Side-chain replacements in a nanobody against a Glycomyces glycosyltransferase

The target was a glycosyltransferase family 1 protein from Glycomyces, possibly a single domain of it: MTVLFVAPKSAWRRALAAETRAAADAGHRVRLLAEEHPDWELTPLDERVEVAWTGASEIRAPEPTFVAIVLRRIPLAILRRLGRGPLRGLPSWWRRTVLGPITRRRWPQTQALREAHRRAAVEAVLAEGDFDWLVLHEPQAVELSAAALPALLEARPDLVTTFSFETRAEAARA

The starting binder was a 112-residue nanobody: EVQLVESGGGLVQAGGSLRLSCVASGISLSSFYNAWYRQPPGNERDWVATISKRKAIYADSVKGRFTVSRDNAKNTLYLQMNSLEPEDTATYYCWDSNKSIWGQGTLVTVSS

Co-folded model of the target and the binder:
Amino acid sequence: MTVLFVAPKSAWRRALAAETRAAADAGHRVRLLAEEHPDWELTPLDERVEVAWTGASEIRAPEPTFVAIVLRRIPLAILRRLGRGPLRGLPSWWRRTVLGPITRRRWPQTQALREAHRRAAVEAVLAEGDFDWLVLHEPQAVELSAAALPALLEARPDLVTTFSFETRAEAARA
Amino acid sequence: EVQLVESGGGLVQAGGSLRLSCVASGISLSSFYNAWYRQPPGNERDWVATISKRKAIYADSVKGRFTVSRDNAKNTLYLQMNSLEPEDTATYYCWDSNKSIWGQGTLVTVSS
Repeated sequence: MTVLFVAPKSAWRRALAAETRAAADAGHRVRLLAEEHPDWELTPLDERVEVAWTGASEIRAPEPTFVAIVLRRIPLAILRRLGRGPLRGLPSWWRRTVLGPITRRRWPQTQALREAHRRAAVEAVLAEGDFDWLVLHEPQAVELSAAALPALLEARPDLVTTFSFETRAEAARA
Repeated sequence: EVQLVESGGGLVQAGGSLRLSCVASGISLSSFYNAWYRQPPGNERDWVATISKRKAIYADSVKGRFTVSRDNAKNTLYLQMNSLEPEDTATYYCWDSNKSIWGQGTLVTVSS
């Protein structure tokens, strides 16, 4: 069978890595929608897992030109050149004191863009339909798939939908 | 080295058409999906379209006017833009889900 894991925020990476490995060990073709995170190096995915990344972590709300040039690029370029020895802290100080409040004010915009990106990614993998077993591995996966699920289940009455692989495998095959 | 290179942008009058290309080098385009995004001047990057092996999905603002396609033999992603409006003015980026990488973008300007 082809098992599609949907984890658009990849909050439970250790469990996700274990469950995808278990599905591959059981002889399934494993597909996974996941989000980039440095901690994947600590819990690497099995080589047999076909991964699609959401790309959401790369999305940032654009800065106004004045902020990008006058408050970020030019000051940081100057401070990095001056920031040797006892002045090494100046670029960090500038980021925290001047740029931090600006970035914090824009955070809701960045989050809205990331959520739209995650929704588009989930819609794309569900529309492809290359799976027999859908694992909605986190609450956000359920939320983002809710609009598409009724039509999908009506078109595919044999589709298996679960919240984890281990629960489905143990119940069905044990 | 791995990169995506967009091309085909330019200046066009409202109601006109453009075809953008994104050529991947150093990798094959994703087996899952690829996407186009756009960033209007001074605004946030917006999703435009996504294409998987057999399906294409579009943002409401471009549905019916834009068509995304992929040529795996040429390792190229396309965006056909018809009935262009001034609101479509943006830098357009392609994106690959497998490597999670972006191109440098190609500027599209739609004049009224």

The site on the target combined strand residues, including R31 and E50 to W53, the stretch from T54 to E63, and a helical face running from L113 to E128. Numbering is sequential along each chain and follows no antibody scheme. All structures were predicted, and effects on binding were computed from their interfaces rather than measured. Each step made one or two replacements in the incumbent, the best nanobody so far.

The first step was S97I in CDR3. The starting nanobody could not be placed reliably on the target, so its contacts were unknown. Predicted affinity fell. The variant's placement was also uncertain, leaving no structural explanation.

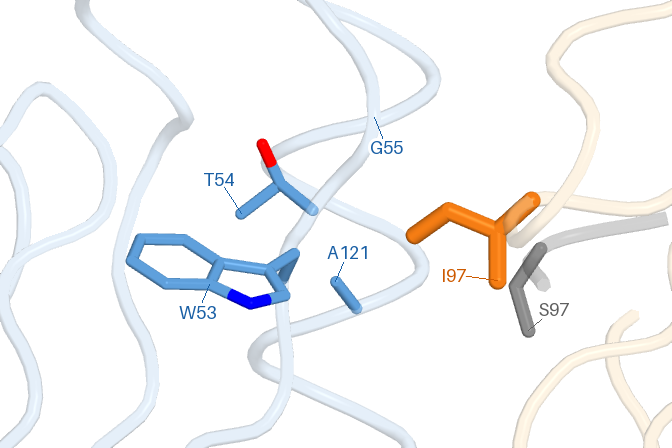
S97I near target W53, T54 and A121, with the old binder laid onto the new pose, the old side chain gray, the new one orange and target residues blue. In every panel, a dashed line is a polar contact in that particular model; only those that persist from model to model count as bonds in the text.

Y33W in CDR1 and W95S in CDR3 enlarged one aromatic side chain and removed another, neither with known partners. The pair was predicted to be deleterious. No dependable pose emerged, and the two effects could not be separated.

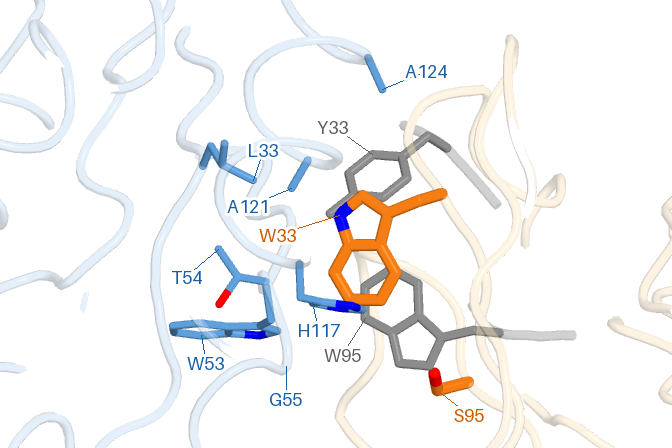
Y33W and W95S beside target L33, W53, H117 and A124.

F32Y and W95I, again at positions with no assigned contacts, added a hydroxyl to CDR1 and took a ring from CDR3. The result was a poorer predicted binder, still without a settled position, and the starting sequence remained the incumbent.

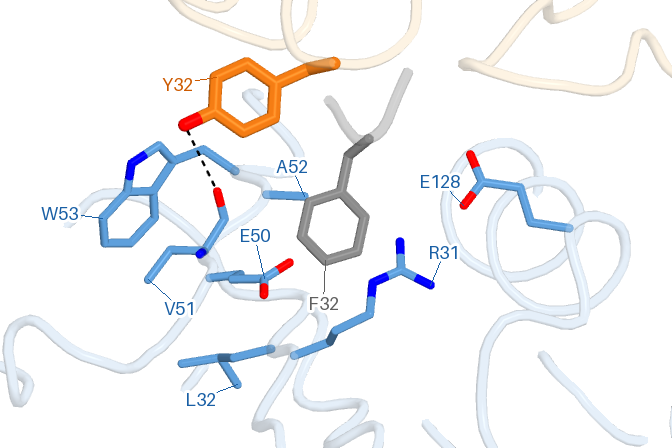
F32Y among target R31, E50, V51 and A52.

K55I exchanged a flexible, charged CDR2 lysine, whose partners were unknown, for a branched hydrocarbon. Predicted affinity rose sharply, and this variant became the incumbent. The nanobody now adopted a well-defined pose, with I55 against target E123, A124 and A127. Alanines leave shallow nonpolar patches on a helix, and isoleucine probably covered this one better than lysine could, despite the acidic residues nearby.

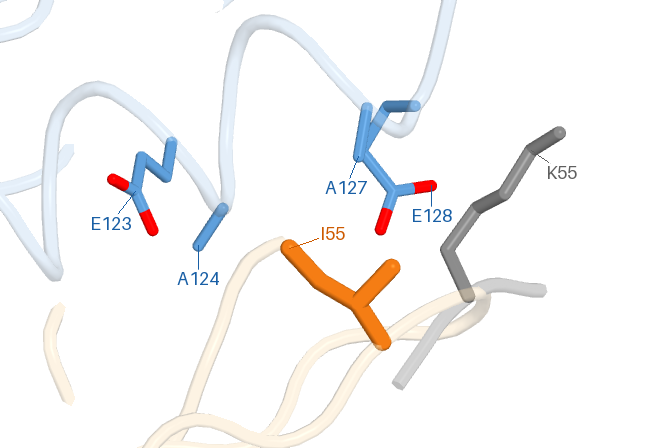
K55I alongside target E123, A124, A127 and E128.

The next step combined F32N and S52D. F32 had rested on target R31, E50, V51 and A52, while S52 in CDR2 touched target A124 and hydrogen-bonded to E128. The pair was expected to reduce affinity greatly, and the defined pose was lost. Removing the ring may have uncovered the strands, and aspartate may have repelled target E128, but neither change was tested alone.

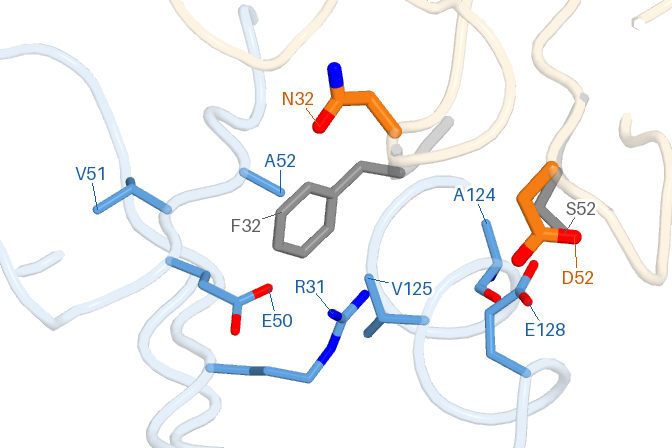
F32N and S52D, overlaid on the earlier pose, near target R31, A52, A124 and E128.

S100Y enlarged a CDR3 serine that had hydrogen-bonded to target E36 and touched W53. It was predicted to be neutral and was not kept. The tyrosine retained those partners and added a hydrogen bond to target E58, while nanobody R54 gained one to the backbone of target A127. However, nanobody I57 left target E123, and nanobody N98 lost its backbone bond to target W53, so gains and losses may have cancelled.

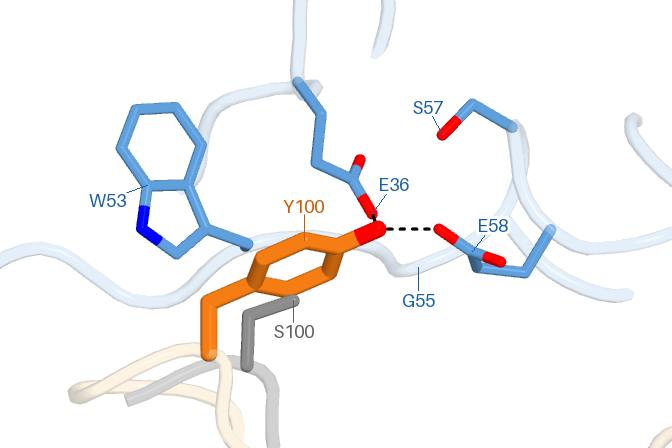
S100Y with target E36, W53 and E58.

S31T in CDR1 came together with I55G. S31 had only grazed target R31, whereas I55 lay across target E123, A124 and A127. By the model, this variant was far less likely to bind, and it could not be placed reliably. Glycine offers no side chain to cover the helix, a plausible cause given the K55I result, although the threonine may have contributed.

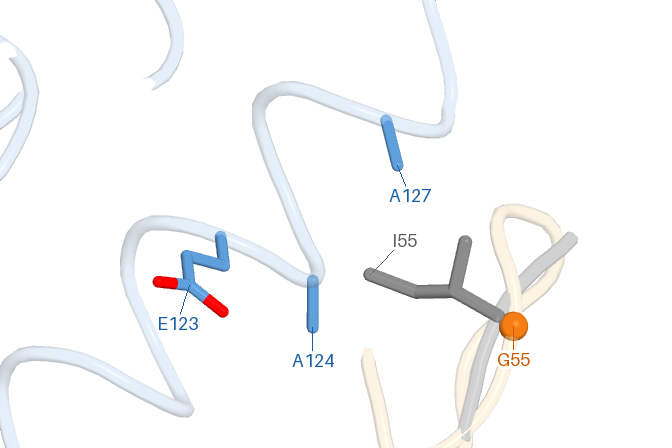
I55G, overlaid on the earlier pose, beside target E123, A124 and A127.

N98S was then paired with S100Y in CDR3. N98 had hydrogen-bonded to the backbone of target V51 and, through its own backbone, to target W53; S100 contacted target E36 and W53. Predicted affinity rose greatly, and both replacements entered the incumbent. S98 only brushed target V51 to W53, while Y100 lay against target E36, W53 and E58, hydrogen-bonding to E58. Nanobody S31 and Y33 gained hydrogen bonds to target R31 and the T54 backbone, respectively, and nanobody W47 reached target A116. Since S100Y alone had been neutral, N98S seemed to matter, by itself or with the tyrosine. Perhaps the smaller residue let neighboring loops settle closer.

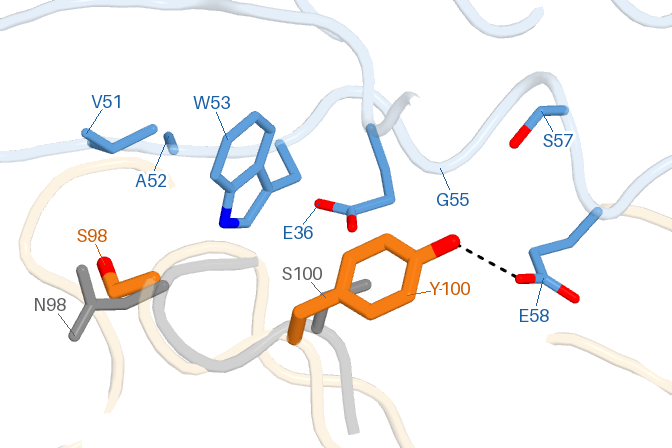
N98S and S100Y near target E36, V51, A52, W53 and E58.

S31F and I55L altered the serine now hydrogen-bonded to target R31 and the isoleucine on target E123, A124 and A127. Together they were predicted to be strongly deleterious. F31 made only glancing contacts and lost the hydrogen bonding, and L55 no longer reached target A124. Nanobody Y33, W47 and R54 lost contacts too. Either the missing hydroxyl or leucine's different branching could have disturbed the fit.

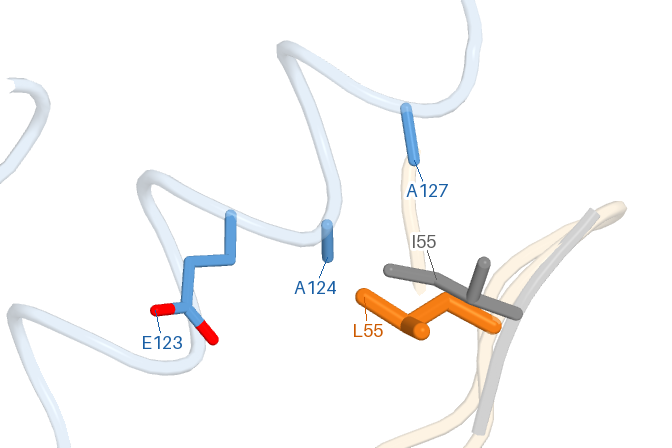
I55L against target E123, A124 and A127.

I57Y put a large aromatic ring in place of a CDR2 isoleucine that touched target A120. Predicted affinity fell steeply. Although the tyrosine reached target E123 as well, nanobody S52 and R54 lost their hydrogen bonds to target E128, and nanobody W47 left target A116. The ring probably pushed CDR2 out of position, costing more than the local contact gained.

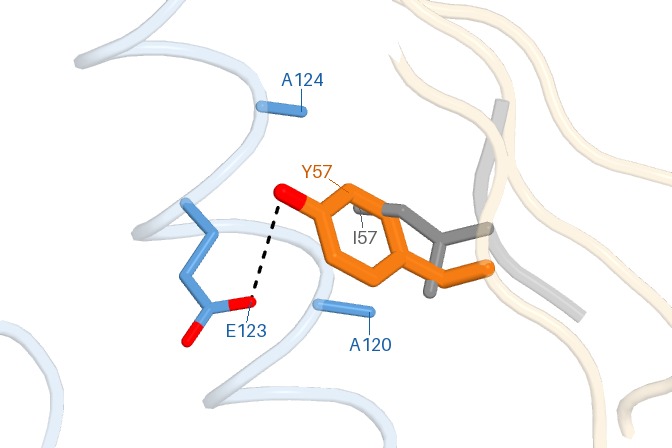
I57Y beside target A120, E123 and A124.

T50I changed a CDR2 threonine that had sat just within reach of target H117, A120 and A124. The replacement was expected to enhance affinity and was carried forward. I50 fitted against target H117 and A120, and nanobody I57 gained contact with target A124, although nanobody W47 lost a hydrogen bond to target H117. The larger nonpolar side chain likely filled a loosely packed space.

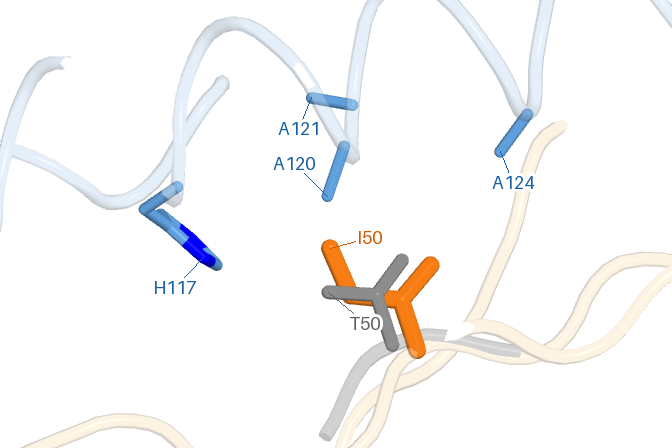
T50I facing target H117, A120, A121 and A124.

In this new incumbent, I57H replaced an isoleucine lying on target A120, E123 and A124. Predicted affinity was essentially unchanged, so isoleucine stayed. Histidine gave up target A124 but hydrogen-bonded to target E123, apparently an even trade. Being smaller than tyrosine, it may have fitted without displacing CDR2.

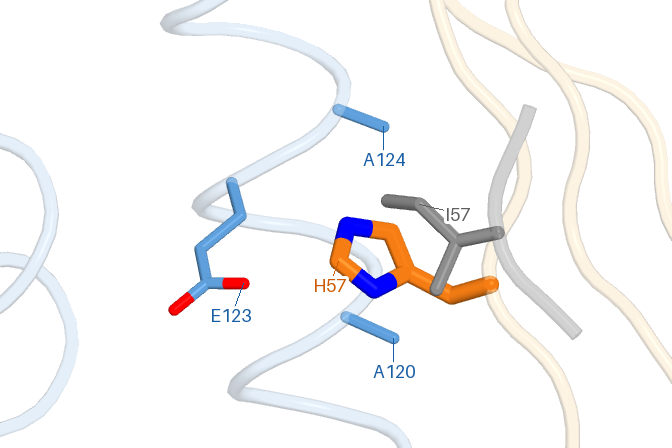
I57H next to target A120, E123 and A124.

Y33E replaced a tyrosine that bridged the site, hydrogen-bonding to the backbone of target W53 and T54 while resting on target A121, A124 and V125. The variant was a much poorer predicted binder, with no trustworthy pose. Glutamate probably sacrificed the ring's packing and brought a charge onto a nonpolar surface.

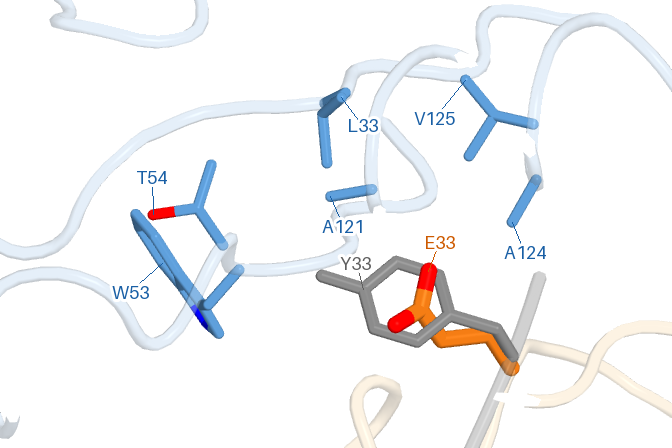
Y33E, overlaid on the earlier pose, among target W53, T54, A121, A124 and V125.

S97F enlarged a serine that touched target A52 and formed a backbone-to-backbone hydrogen bond with target W53. It was predicted to be severely deleterious, and the nanobody's placement became uncertain. Backbone pairing requires a close approach, which a bulky side chain may prevent. The earlier S97I result was consistent with that reading.

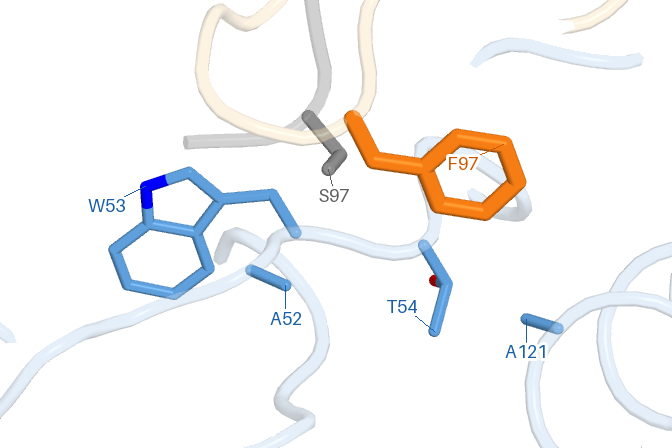
S97F near target A52, W53, T54 and A121.

F32Y and S52Y introduced tyrosines where F32 contacted target R31, E50, V51, A52 and V125, and where S52 hydrogen-bonded to target E128. The model made binding far less likely and gave no clear pose. An added hydroxyl at position 32 might have been hard to bury, and a ring at 52 might have crowded the helix; their shares were unresolved.

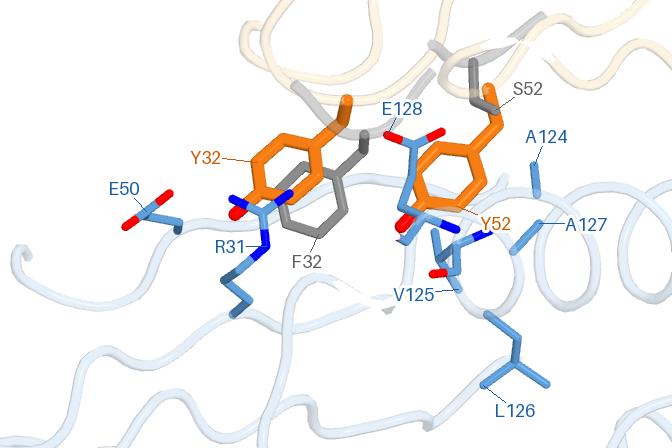
F32Y and S52Y, overlaid on the earlier pose, with target R31, E50, V125 and E128.

Y100D removed a tyrosine that lay on target W53 and by now hydrogen-bonded to both target E36 and E58. The change was predicted to be neutral, and the incumbent stood. Aspartate still touched target E36 and W53, despite sharing the charge of E36. New contacts, from nanobody Y33 to target L33 and nanobody D46 to target L113, may have compensated, or position 100 may simply have contributed little.

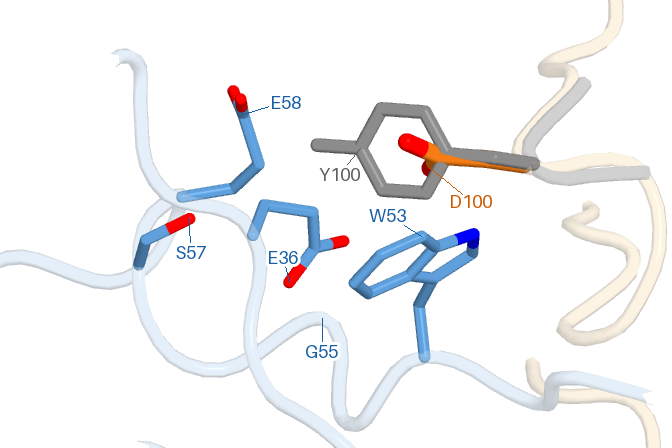
Y100D beside target E36, W53 and E58.

F32I and Y100F took the ring from the residue spanning target R31, E50 to A52 and V125, and the hydroxyl from the one bonded to target E36 and E58. Predicted affinity fell. I32 retained only target A52, while F100 kept its packing without the hydrogen bonds. Given the tolerance seen at position 100, reduced coverage at 32 was the likelier cause, though it was not isolated.

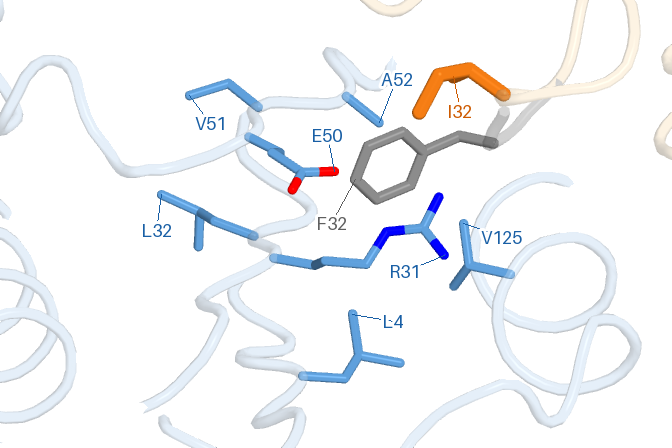
F32I among target R31, E50, V51, A52 and V125.

F32L and I50L placed leucines where F32 covered that same patch and I50 met target H117 and A120. The pair was expected to reduce affinity and was not adopted. L32 lost target E50 and V51, and L50 lost target H117. Nanobody S31 also lost its backbone bond to target R31, and nanobody W47 left target A116. Shape, beyond hydrophobicity, appeared to matter at one or both positions.

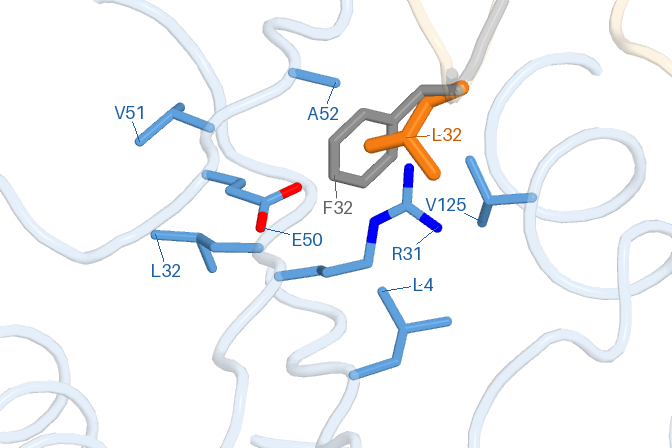
F32L with target R31, E50, V51, A52 and V125.

The best design overall, a far better predicted binder than the start, carried T50I, K55I, N98S and S100Y: EVQLVESGGGLVQAGGSLRLSCVASGISLSSFYNAWYRQPPGNERDWVAIISKRIAIYADSVKGRFTVSRDNAKNTLYLQMNSLEPEDTATYYCWDSSKYIWGQGTLVTVSS

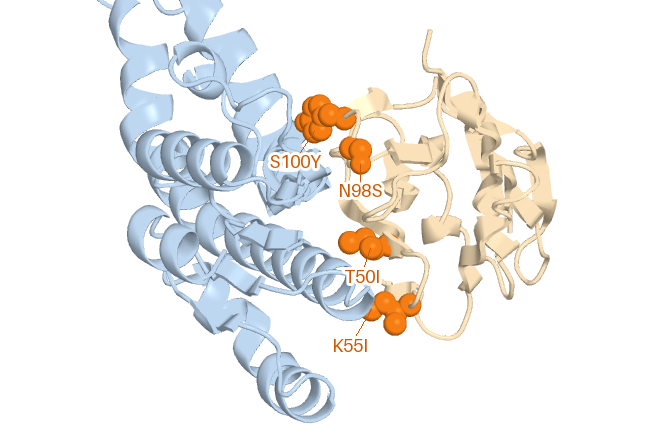
The final complex, with the target pale blue, the nanobody pale orange and side chains that differ from the start as orange spheres.

Along the target's alanine-rich helix, the predictions favored compact, branched hydrophobic side chains: isoleucine at nanobody position 55 above all, and also at 50. Position 57 accepted isoleucine or histidine. Beside these, the nanobody's small S52 and the backbone of its K53 and R54 hydrogen-bonded to target E128.

On the target's strands, the favored design kept nanobody F32 for broad coverage, Y33 as a bridge to the helix, and serines at 31, 97 and 98, where a close approach seemed useful. Nanobody W95 covered target W53 to G55, and framework Y37 and W47 met target I59 and H117. Position 100 was permissive, with serine, tyrosine and aspartate faring alike in direct comparisons.

The predictions argued against bulk at nanobody position 97, tyrosine at 57, glutamate at 33 and lysine at 55. Every variant that altered nanobody S31, F32, S52 or W95 also fared worse, though always with a second replacement present. Overall, they favored filling shallow nonpolar patches while preserving the hydrogen bonds around them.